# Reviewing a minibinder against a carboxymuconolactone decarboxylase-like protein

The target is a bacterial protein containing a carboxymuconolactone decarboxylase-like domain. The binding site is largely helical, with contributions from the amino terminus and two short loops.

Target sequence: MADAEARQRGQAVVKQLFGQERDMSNPTAWDEITVDHLFGTIWSRPGLAIRDRSLIVVAALTALGKEPQLKRHLQGALNQGISRDEIIEIMIHLGHYAGWPAAVNGQRVARELFDELDGK

The starting minibinder, 68 residues long: SERERKRRRLIDALAEVAESVGFDPREARRALERASDDELLALAFQYLFANDDDETRASFAGFLELSR

Folding the sequences together gives this model.
């Protein structure tokens, strides 16, 4: 399990990726492992920058078809300075490794997010 | 301890998931209680990222097989 400071580190990562901390006033076990372990321990490791971790996560979630989590992490990637054009380029690239259906679906999810951010 | 509390809550949640996909929760709990923290976390994230009950069932089946 995560150490005593993992909650604080996890919330810092969550805020950096998504703009605000997760509400942990009455957390489920799932909330605890997500904040304390995923973000507070794994994402907080020094061996890769958060931007690089965001690129990796977007690629994995696209290839695996995890669309709700992909949409969330596409927002996270934008917040790390990865541009909309770069996101579309990522989907084109993935079409040659993960297959066209996964890449097409990833591009659709990205364009839906862009439309939402643009008020459409 | 705080670690023990979090571990207990996670085991309880995972036992509920095991039951929801057809496993005996007492048998599942015995295996979960023997597992390392890392094994519990891996199973939990397999569940959280599962697309459907078939994927969840497969994850638990594999976990229970290896825990014997």
């Amino acid at each position: 399990m995560a150490d005593a400071e993992a909650r604080q580190r996890g919330q810092a990562v969550v805020k950096q990726l998504f703009g605000q901390e997760r509400d942990m006033s009455n957390p489920t076990a799932w909330d605890e492992i997500t904040v304390d372990h995923l973000f507070g321990t794994i994402w907080s490791r020094p061996g890769l920058a958060i931007r690089d971790r965001s690129l990796i996560v977007v690629a994995a979630l696209t290839a695996l078809g995890k669309e709700p989590q992909l949409k969330r992490h596409l927002q996270g990637a934008l917040n790390q300075g990865i541009s909309r054009d770069e996101i579309i380029e990522i989907m084109i690239h993935l079409g040659h490794y993960a297959g066209w259906p996964a890449a097409v679906n990833g591009q659709r999810v990205a364009r839906e997010l862009f439309d939402e951010l643009d008020g459409k | 301890s705080e670690r023990e509390r979090k571990r207990r809550r996670l085991i309880d949640a995972l036992a509920e998931v095991a039951e929801s996909v057809g496993f005996d929760p007492r048998e599942a709990r015995r295996a979960l209680e023997r597992a390392s923290d890392d094994e519990l976390l891996a199973l939990a994230f397999q569940y959280l990222f599962a697309n459907d009950d078939d994927e969840t069932r497969a994850s638990f089946a594999g976990f229970l097989e290896l825990s014997r």

All structures here are computer models, and every binding outcome is a prediction drawn from them, not a measurement.

At the outset, the binder's first and third helices lie against target Trp30 and Ile33. The first helix also forms salt bridges with target Glu32 and Asp36, while the end of the third helix and the residues after it reach target Lys66 and Gln69. Each design is made from the best design so far and compared with it. All substitutions are in the binder.

## Arg5Lys, Val17Thr and Leu41Asn

Together, Arg5Lys, Val17Thr and Leu41Asn are predicted to weaken binding to the target. In the starting design, binder Arg5 pairs with target Glu32, Val17 rests on target Trp30, and Leu41 lies against target Ile33 and His37. The variant cannot be placed reliably, so its contacts are unknown. Lysine keeps the charge, but the other substitutions put polar groups at hydrophobic contacts, a plausible cost that cannot be assigned to either one. The starting design stays.

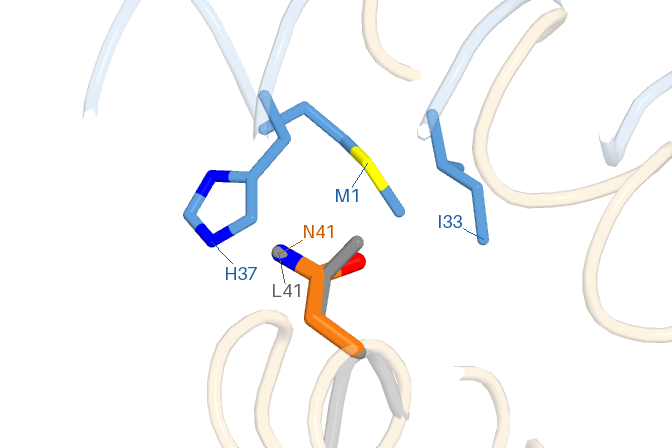
Leu41Asn is overlaid on the earlier design's pose near target Met1, Ile33 and His37, with the old side chain gray, the new one orange and target residues blue. Only one of the repeated predictions is pictured each time, with dashes for its possible hydrogen bonds; the description keeps to bonds found in a majority of the models.

## Arg3Gln

For the Arg3Gln variant, the predicted verdict is an equivalent binder. Near the start of the first helix, arginine leans on target Met1, whereas glutamine hydrogen-bonds to the backbone of target Ala2. Elsewhere, binder Asn51 loses its hydrogen bond to target Lys66. The positive charge at position 3 appears dispensable, but with no gain the substitution is not kept.

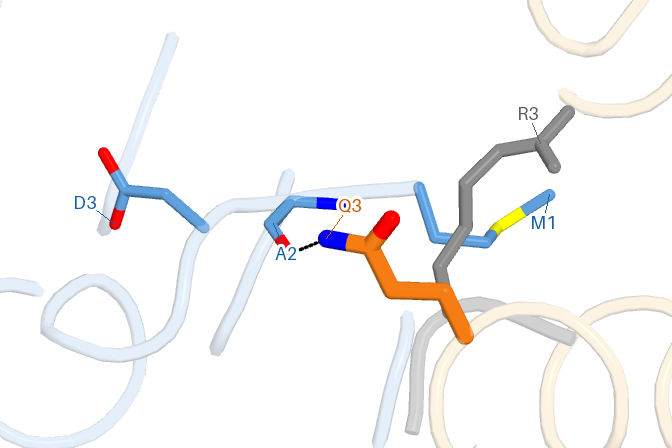
Arg3Gln is shown with target Met1, Ala2 and Asp3.

## Phe49Leu

Next to the best design so far, the Phe49Leu variant is predicted to bind the target better. At the end of the third helix, phenylalanine touches target Leu61 and Gln69. Leucine sits against target Lys66 and Gln69 instead, preserving a backbone hydrogen bond to Lys66. Binder Leu48 gains a backbone hydrogen bond to target Gln69, although binder Asn51 loses its hydrogen bond and packing with Lys66. The smaller side chain may let the helix end settle more comfortably. Leu49 is carried forward.

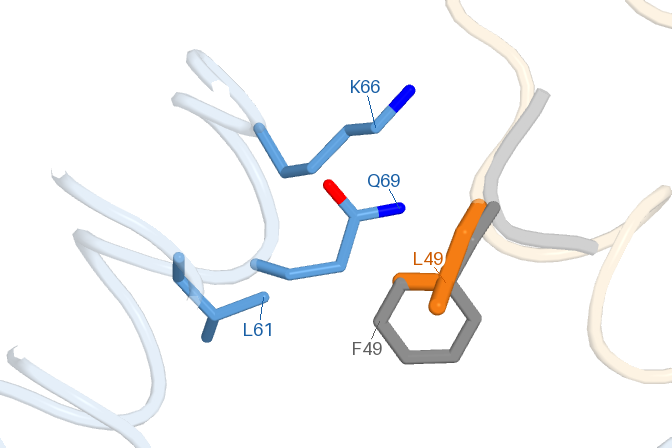
Phe49Leu is shown with target Leu61, Lys66 and Gln69.

## Lys6Ala

Lys6Ala in the binder is predicted to weaken binding sharply. This first-helix lysine forms a salt bridge with target Asp36 and lies along target Glu32, though it also comes near the like charge of target Arg7. With alanine, no dependable complex emerges. The attraction and packing probably outweigh that repulsion, and a methyl group can supply neither. Lys6 stays.

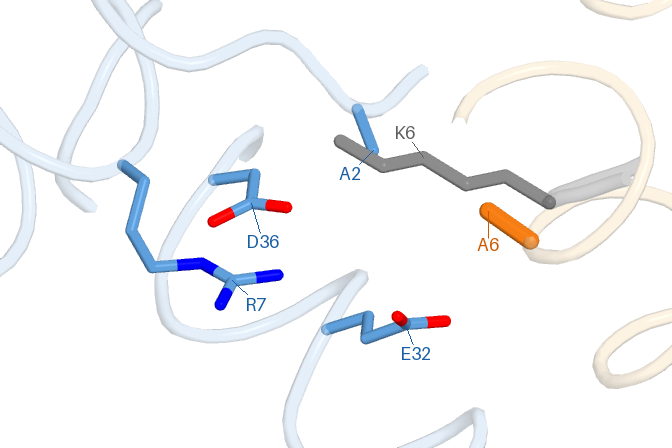
Lys6Ala is shown with target Ala2, Arg7, Glu32 and Asp36.

## Leu41Tyr and Asn51Asp

For the variant combining Leu41Tyr and Asn51Asp, the computed verdict is an improved binder. In the third helix, tyrosine keeps leucine's contacts with target Ile33 and His37, extends to target Met1, and hydrogen-bonds to the backbone of target Ala2. In the following loop, asparagine only grazes target Gly65 and Lys66, whereas aspartate makes a salt bridge with that lysine.

Nearby, binder Lys6 gains contact with target Met1 and binder Arg9 with target Ala29. Binder Phe45 leaves target His37, and binder Arg5 approaches the positive charge of target Arg7. Both substitutions add a sensible polar interaction, so the credit cannot be divided. Both are carried forward.

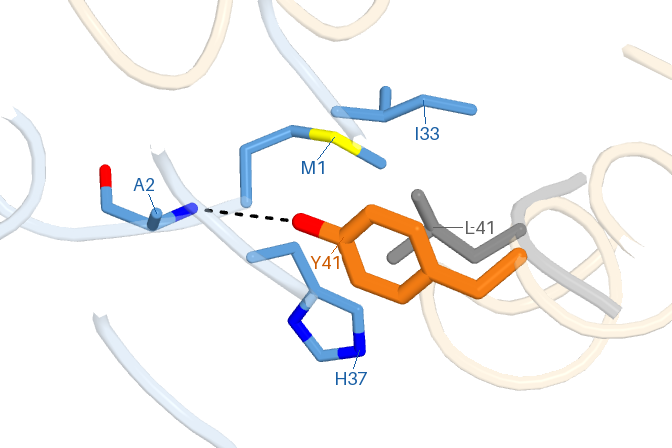
Leu41Tyr is shown with target Met1, Ala2, Ile33 and His37.

## Leu10Tyr

Compared with the best design so far, the Leu10Tyr variant is expected to bind far worse. From the first helix, Leu10 nestles among target Met1, Trp30 and Ile33. The tyrosine variant has no trustworthy placement on the target. A leucine-sized nonpolar space would plausibly struggle to hold a rigid ring tipped with a hydroxyl. Leu10 is retained.

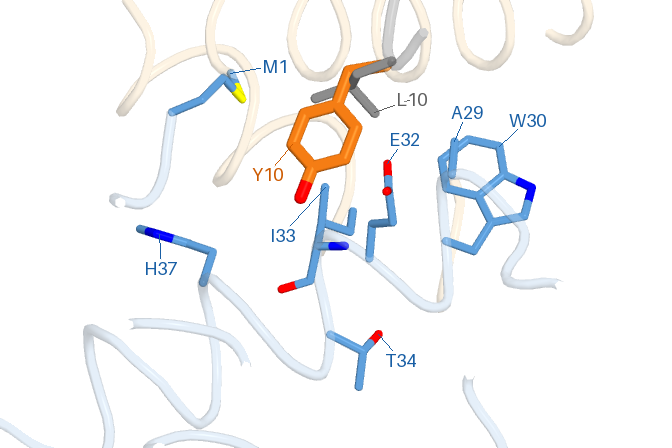
Leu10Tyr is overlaid on the earlier design's pose, with target residues including Met1, Trp30 and Ile33.

## Asp51Phe

Asp51Phe in the binder is predicted to weaken binding greatly. It removes the loop's salt bridge to target Lys66, and the resulting complex is too uncertain to read. Earlier designs bind in the models with neutral asparagine here, so the lost charge may be only part of the cause. A bulky hydrophobic ring may also suit this loop poorly. Asp51 stays.

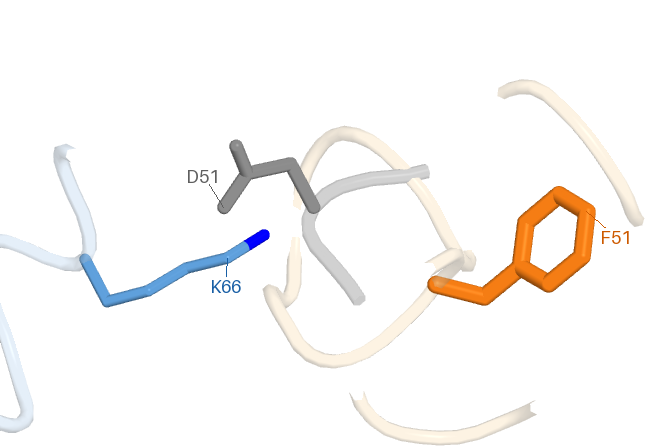
Asp51Phe is overlaid on the earlier design's pose beside target Lys66.

## Ala42Tyr

For the Ala42Tyr variant, the predicted verdict is an improved binder. Neither residue at this third-helix position makes a consistent contact with the target, so the contacts do not explain the gain. An effect on the binder's own packing is possible but unproven. Tyr42 joins the best design so far.

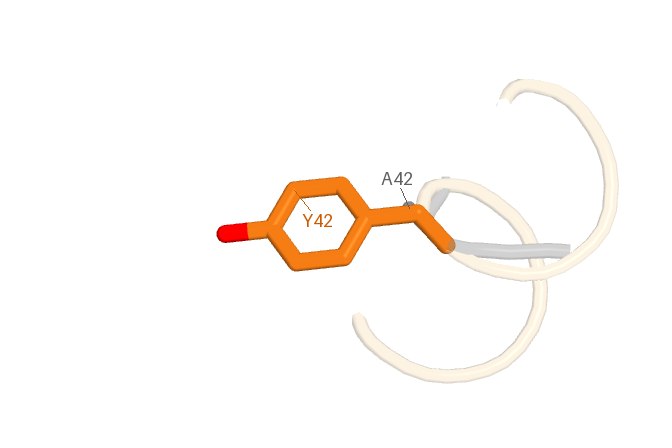
Ala42Tyr is shown with no target residue close enough to be drawn.

## Asp37Met and Ala44Ile

Next to the best design so far, the variant with Asp37Met and Ala44Ile is predicted to bind much worse. Both positions are in the third helix. Asp37 touches target Met1 and hydrogen-bonds to its backbone, while Ala44 just brushes target Trp30 and Ile33. Modeling finds no convincing arrangement for the variant. Methionine is a poor replacement for a hydrogen-bonding carboxylate, and branched isoleucine may crowd the interface, but either could be responsible. Neither is kept.

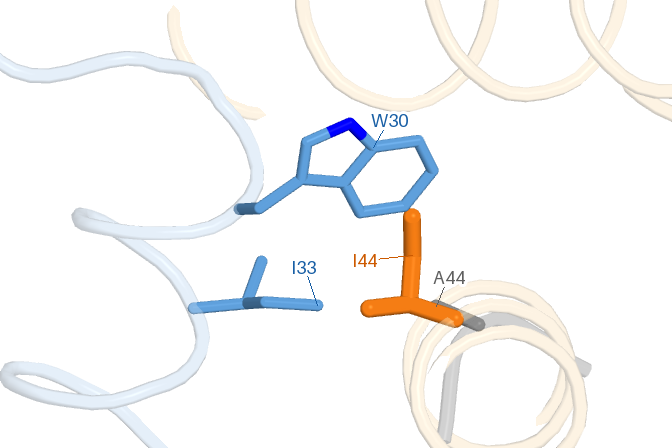
Ala44Ile is overlaid on the earlier design's pose near target Trp30 and Ile33.

## Tyr41Asn

Tyr41Asn in the binder is expected to weaken binding substantially. Asparagine still touches target Ile33 and His37, but loses tyrosine's packing with target Met1 and its hydrogen bond to the Ala2 backbone. Binder Arg9 also parts from target Thr28 and Ala29. Since leucine is workable here without that hydrogen bond, asparagine probably suffers from offering little nonpolar surface as well as from its short reach. Tyr41 remains.

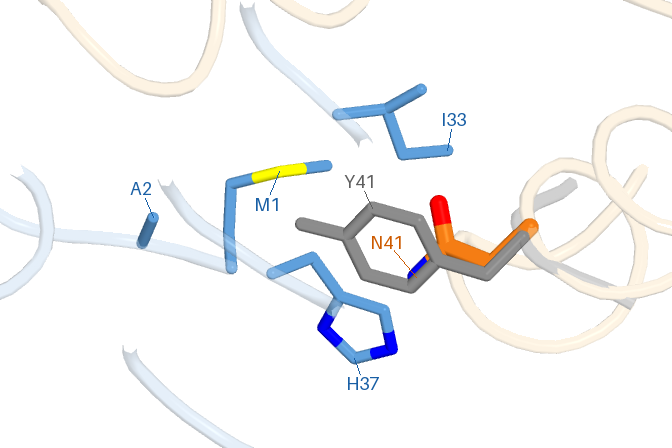
Tyr41Asn is shown with target Met1, Ala2, Ile33 and His37.

## Ala44Gly, Ser59Ala and Gly62Asp

For the variant carrying Ala44Gly, Ser59Ala and Gly62Asp, the modeled verdict is an improved binder. Glycine, like alanine, only skims target Trp30 and Ile33. Positions 59 and 62, in the fourth helix, have no lasting target contact before or after, and binder Arg9 loses its packing with target Thr28 and Ala29.

These contacts do not account for the improvement. Extra room at position 44 might help, as might the greater helix-forming tendency of both new fourth-helix residues, but no design separates these possibilities. All three are carried forward.

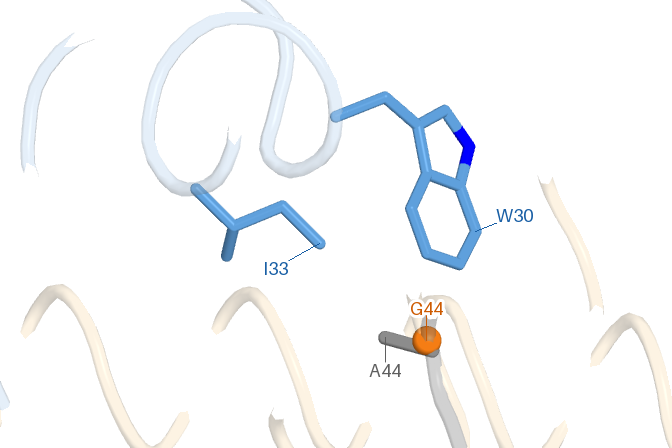
Ala44Gly is shown with target Trp30 and Ile33.

## Leu48Phe

Against the best design so far, the Leu48Phe variant is predicted to bind far worse. Both third-helix residues contact target Trp30 and Ile33 and make a backbone hydrogen bond to target Gln69. The visible difference is that binder Leu10 no longer touches target Trp30. The larger ring may disturb how the two helices share that tryptophan, so a substitution can keep its own contacts and still cost a neighbor's. Leu48 stays.

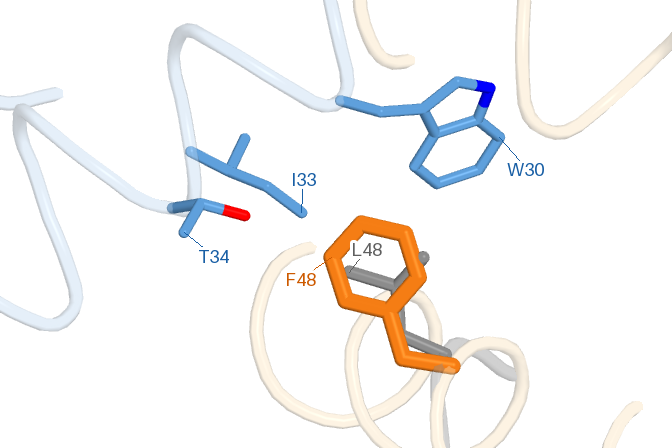
Leu48Phe is shown with target Trp30, Ile33 and Thr34.

## Leu14Pro

Leu14Pro in the binder is predicted to weaken binding severely. Leu14 lies against target Trp30 from within the first helix, and the proline variant yields no credible binding geometry. Proline lacks the backbone hydrogen needed for helical hydrogen bonding, so it likely distorts the helix as well as removing leucine's contact. It is not adopted.

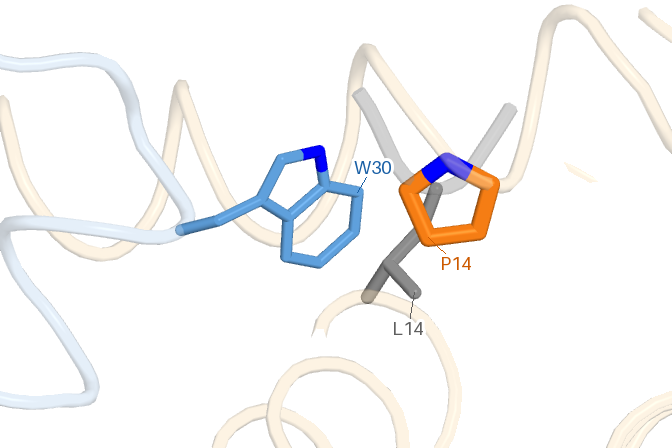
Leu14Pro is overlaid on the earlier design's pose beside target Trp30.

## Tyr41Phe and Phe45Ile

For the variant pairing Tyr41Phe with Phe45Ile, the predicted verdict is a greatly impaired binder. Without the hydroxyl, residue 41 still meets target Ile33 and His37 but loses Met1 and the hydrogen bond to Ala2. A helical turn away, Phe45 spans target Ile33, Thr34 and Leu38, whereas isoleucine reaches only Ile33. Binder Arg7 and Asp37 also lose packing with target Met1, though binder Lys6 gains some with target Glu32. Both substitutions shrink the contact surface and either may drive the decline. Neither is kept.

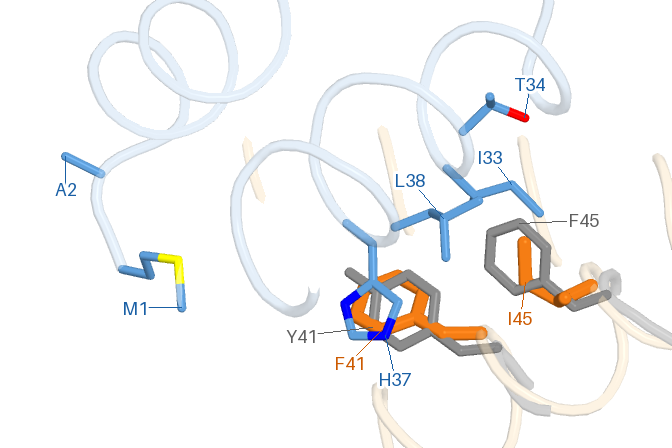
Tyr41Phe and Phe45Ile are shown with target Met1, Ala2, Ile33, Thr34, His37 and Leu38.

## Leu10Glu

Next to the best design so far, the Leu10Glu variant is computed to bind far worse. Leucine covers target Trp30 and Ile33, and with glutamate the model settles on no reliable complex. Burying a charge against these nonpolar side chains is probably costly. Together with the tyrosine result, this suggests that position 10 needs both modest size and hydrophobicity. Leu10 stays.

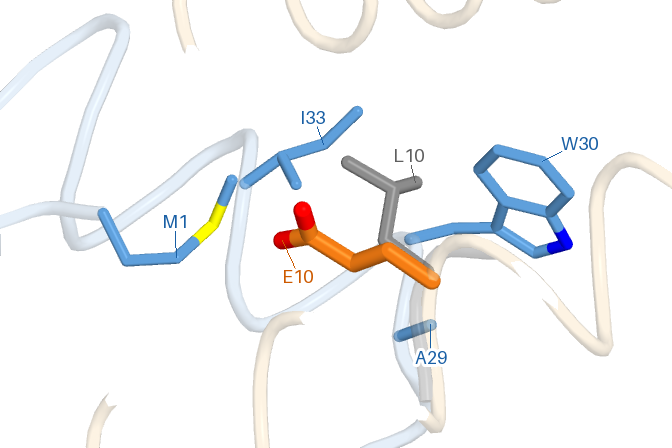
Leu10Glu is overlaid on the earlier design's pose near target Met1, Ala29, Trp30 and Ile33.

## Arg7Pro

Arg7Pro in the binder is predicted to weaken binding by a wide margin. The arginine rests against target Met1, while proline makes no sustained target contact. Binder Arg3 and Lys6 lose Met1 too, and Lys6 moves away from the like charge of target Arg7. This spread of changes suggests that proline distorts the start of the first helix. The binder keeps its arginine.

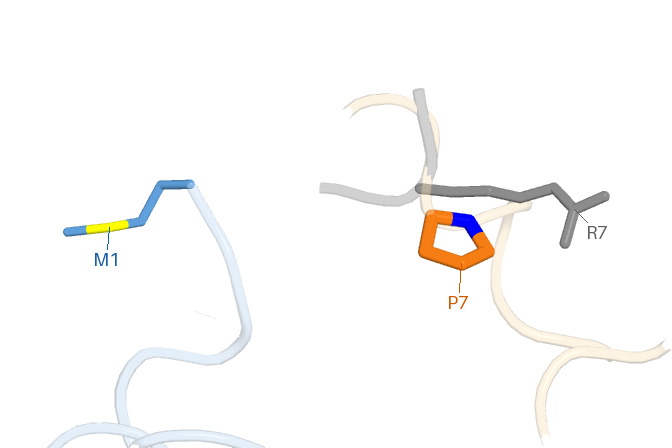
Binder Arg7Pro is shown with target Met1.

## The final design and what the target favors

The best design overall carries Leu41Tyr, Ala42Tyr, Ala44Gly, Phe49Leu, Asn51Asp, Ser59Ala and Gly62Asp. It is predicted to bind far better than the starting design, with a confidently modeled interface.

Final sequence: SERERKRRRLIDALAEVAESVGFDPREARRALERASDDELYYLGFQYLLADDDDETRAAFADFLELSR

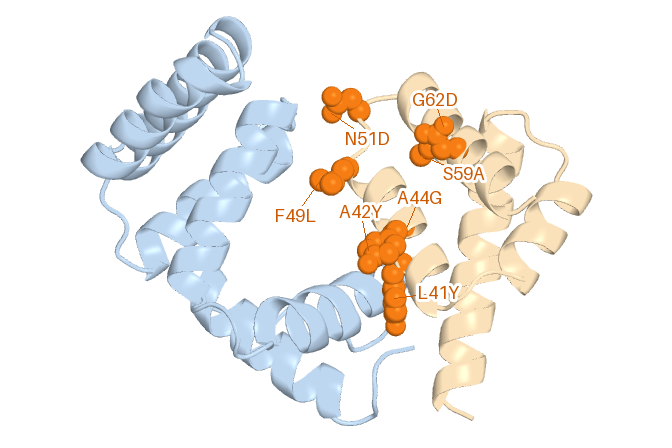
The final complex is shown with the target pale blue, the binder pale orange and the side chains that differ from the start as orange spheres.

The predictions favor a closely fitted hydrophobic center on target Trp30 and Ile33. Binder Leu10 and Leu48 contact both, Ala13, Leu14, Val17 and Tyr47 surround the tryptophan, and Phe45 extends the patch to target Thr34 and Leu38. Tyrosine suits binder position 41, where it joins this patch to the target's amino terminus alongside Asp37. Leucine is preferred to phenylalanine at position 49, and the favored designs keep position 44 small.

Around that center, the models favor complementary charges: binder Lys6 for target Asp36, Arg5 and Arg9 for target Glu32, and Asp51 and Glu55 for target Lys66. Tyr42, Ala59 and Asp62 accompany predicted gains without steady target contact, and their role is unexplained. The predictions argue against aromatic rings at binder positions 10, 48 and 51, a negative charge at 10, alanine at 6, a short polar residue at 41, and proline within the first helix.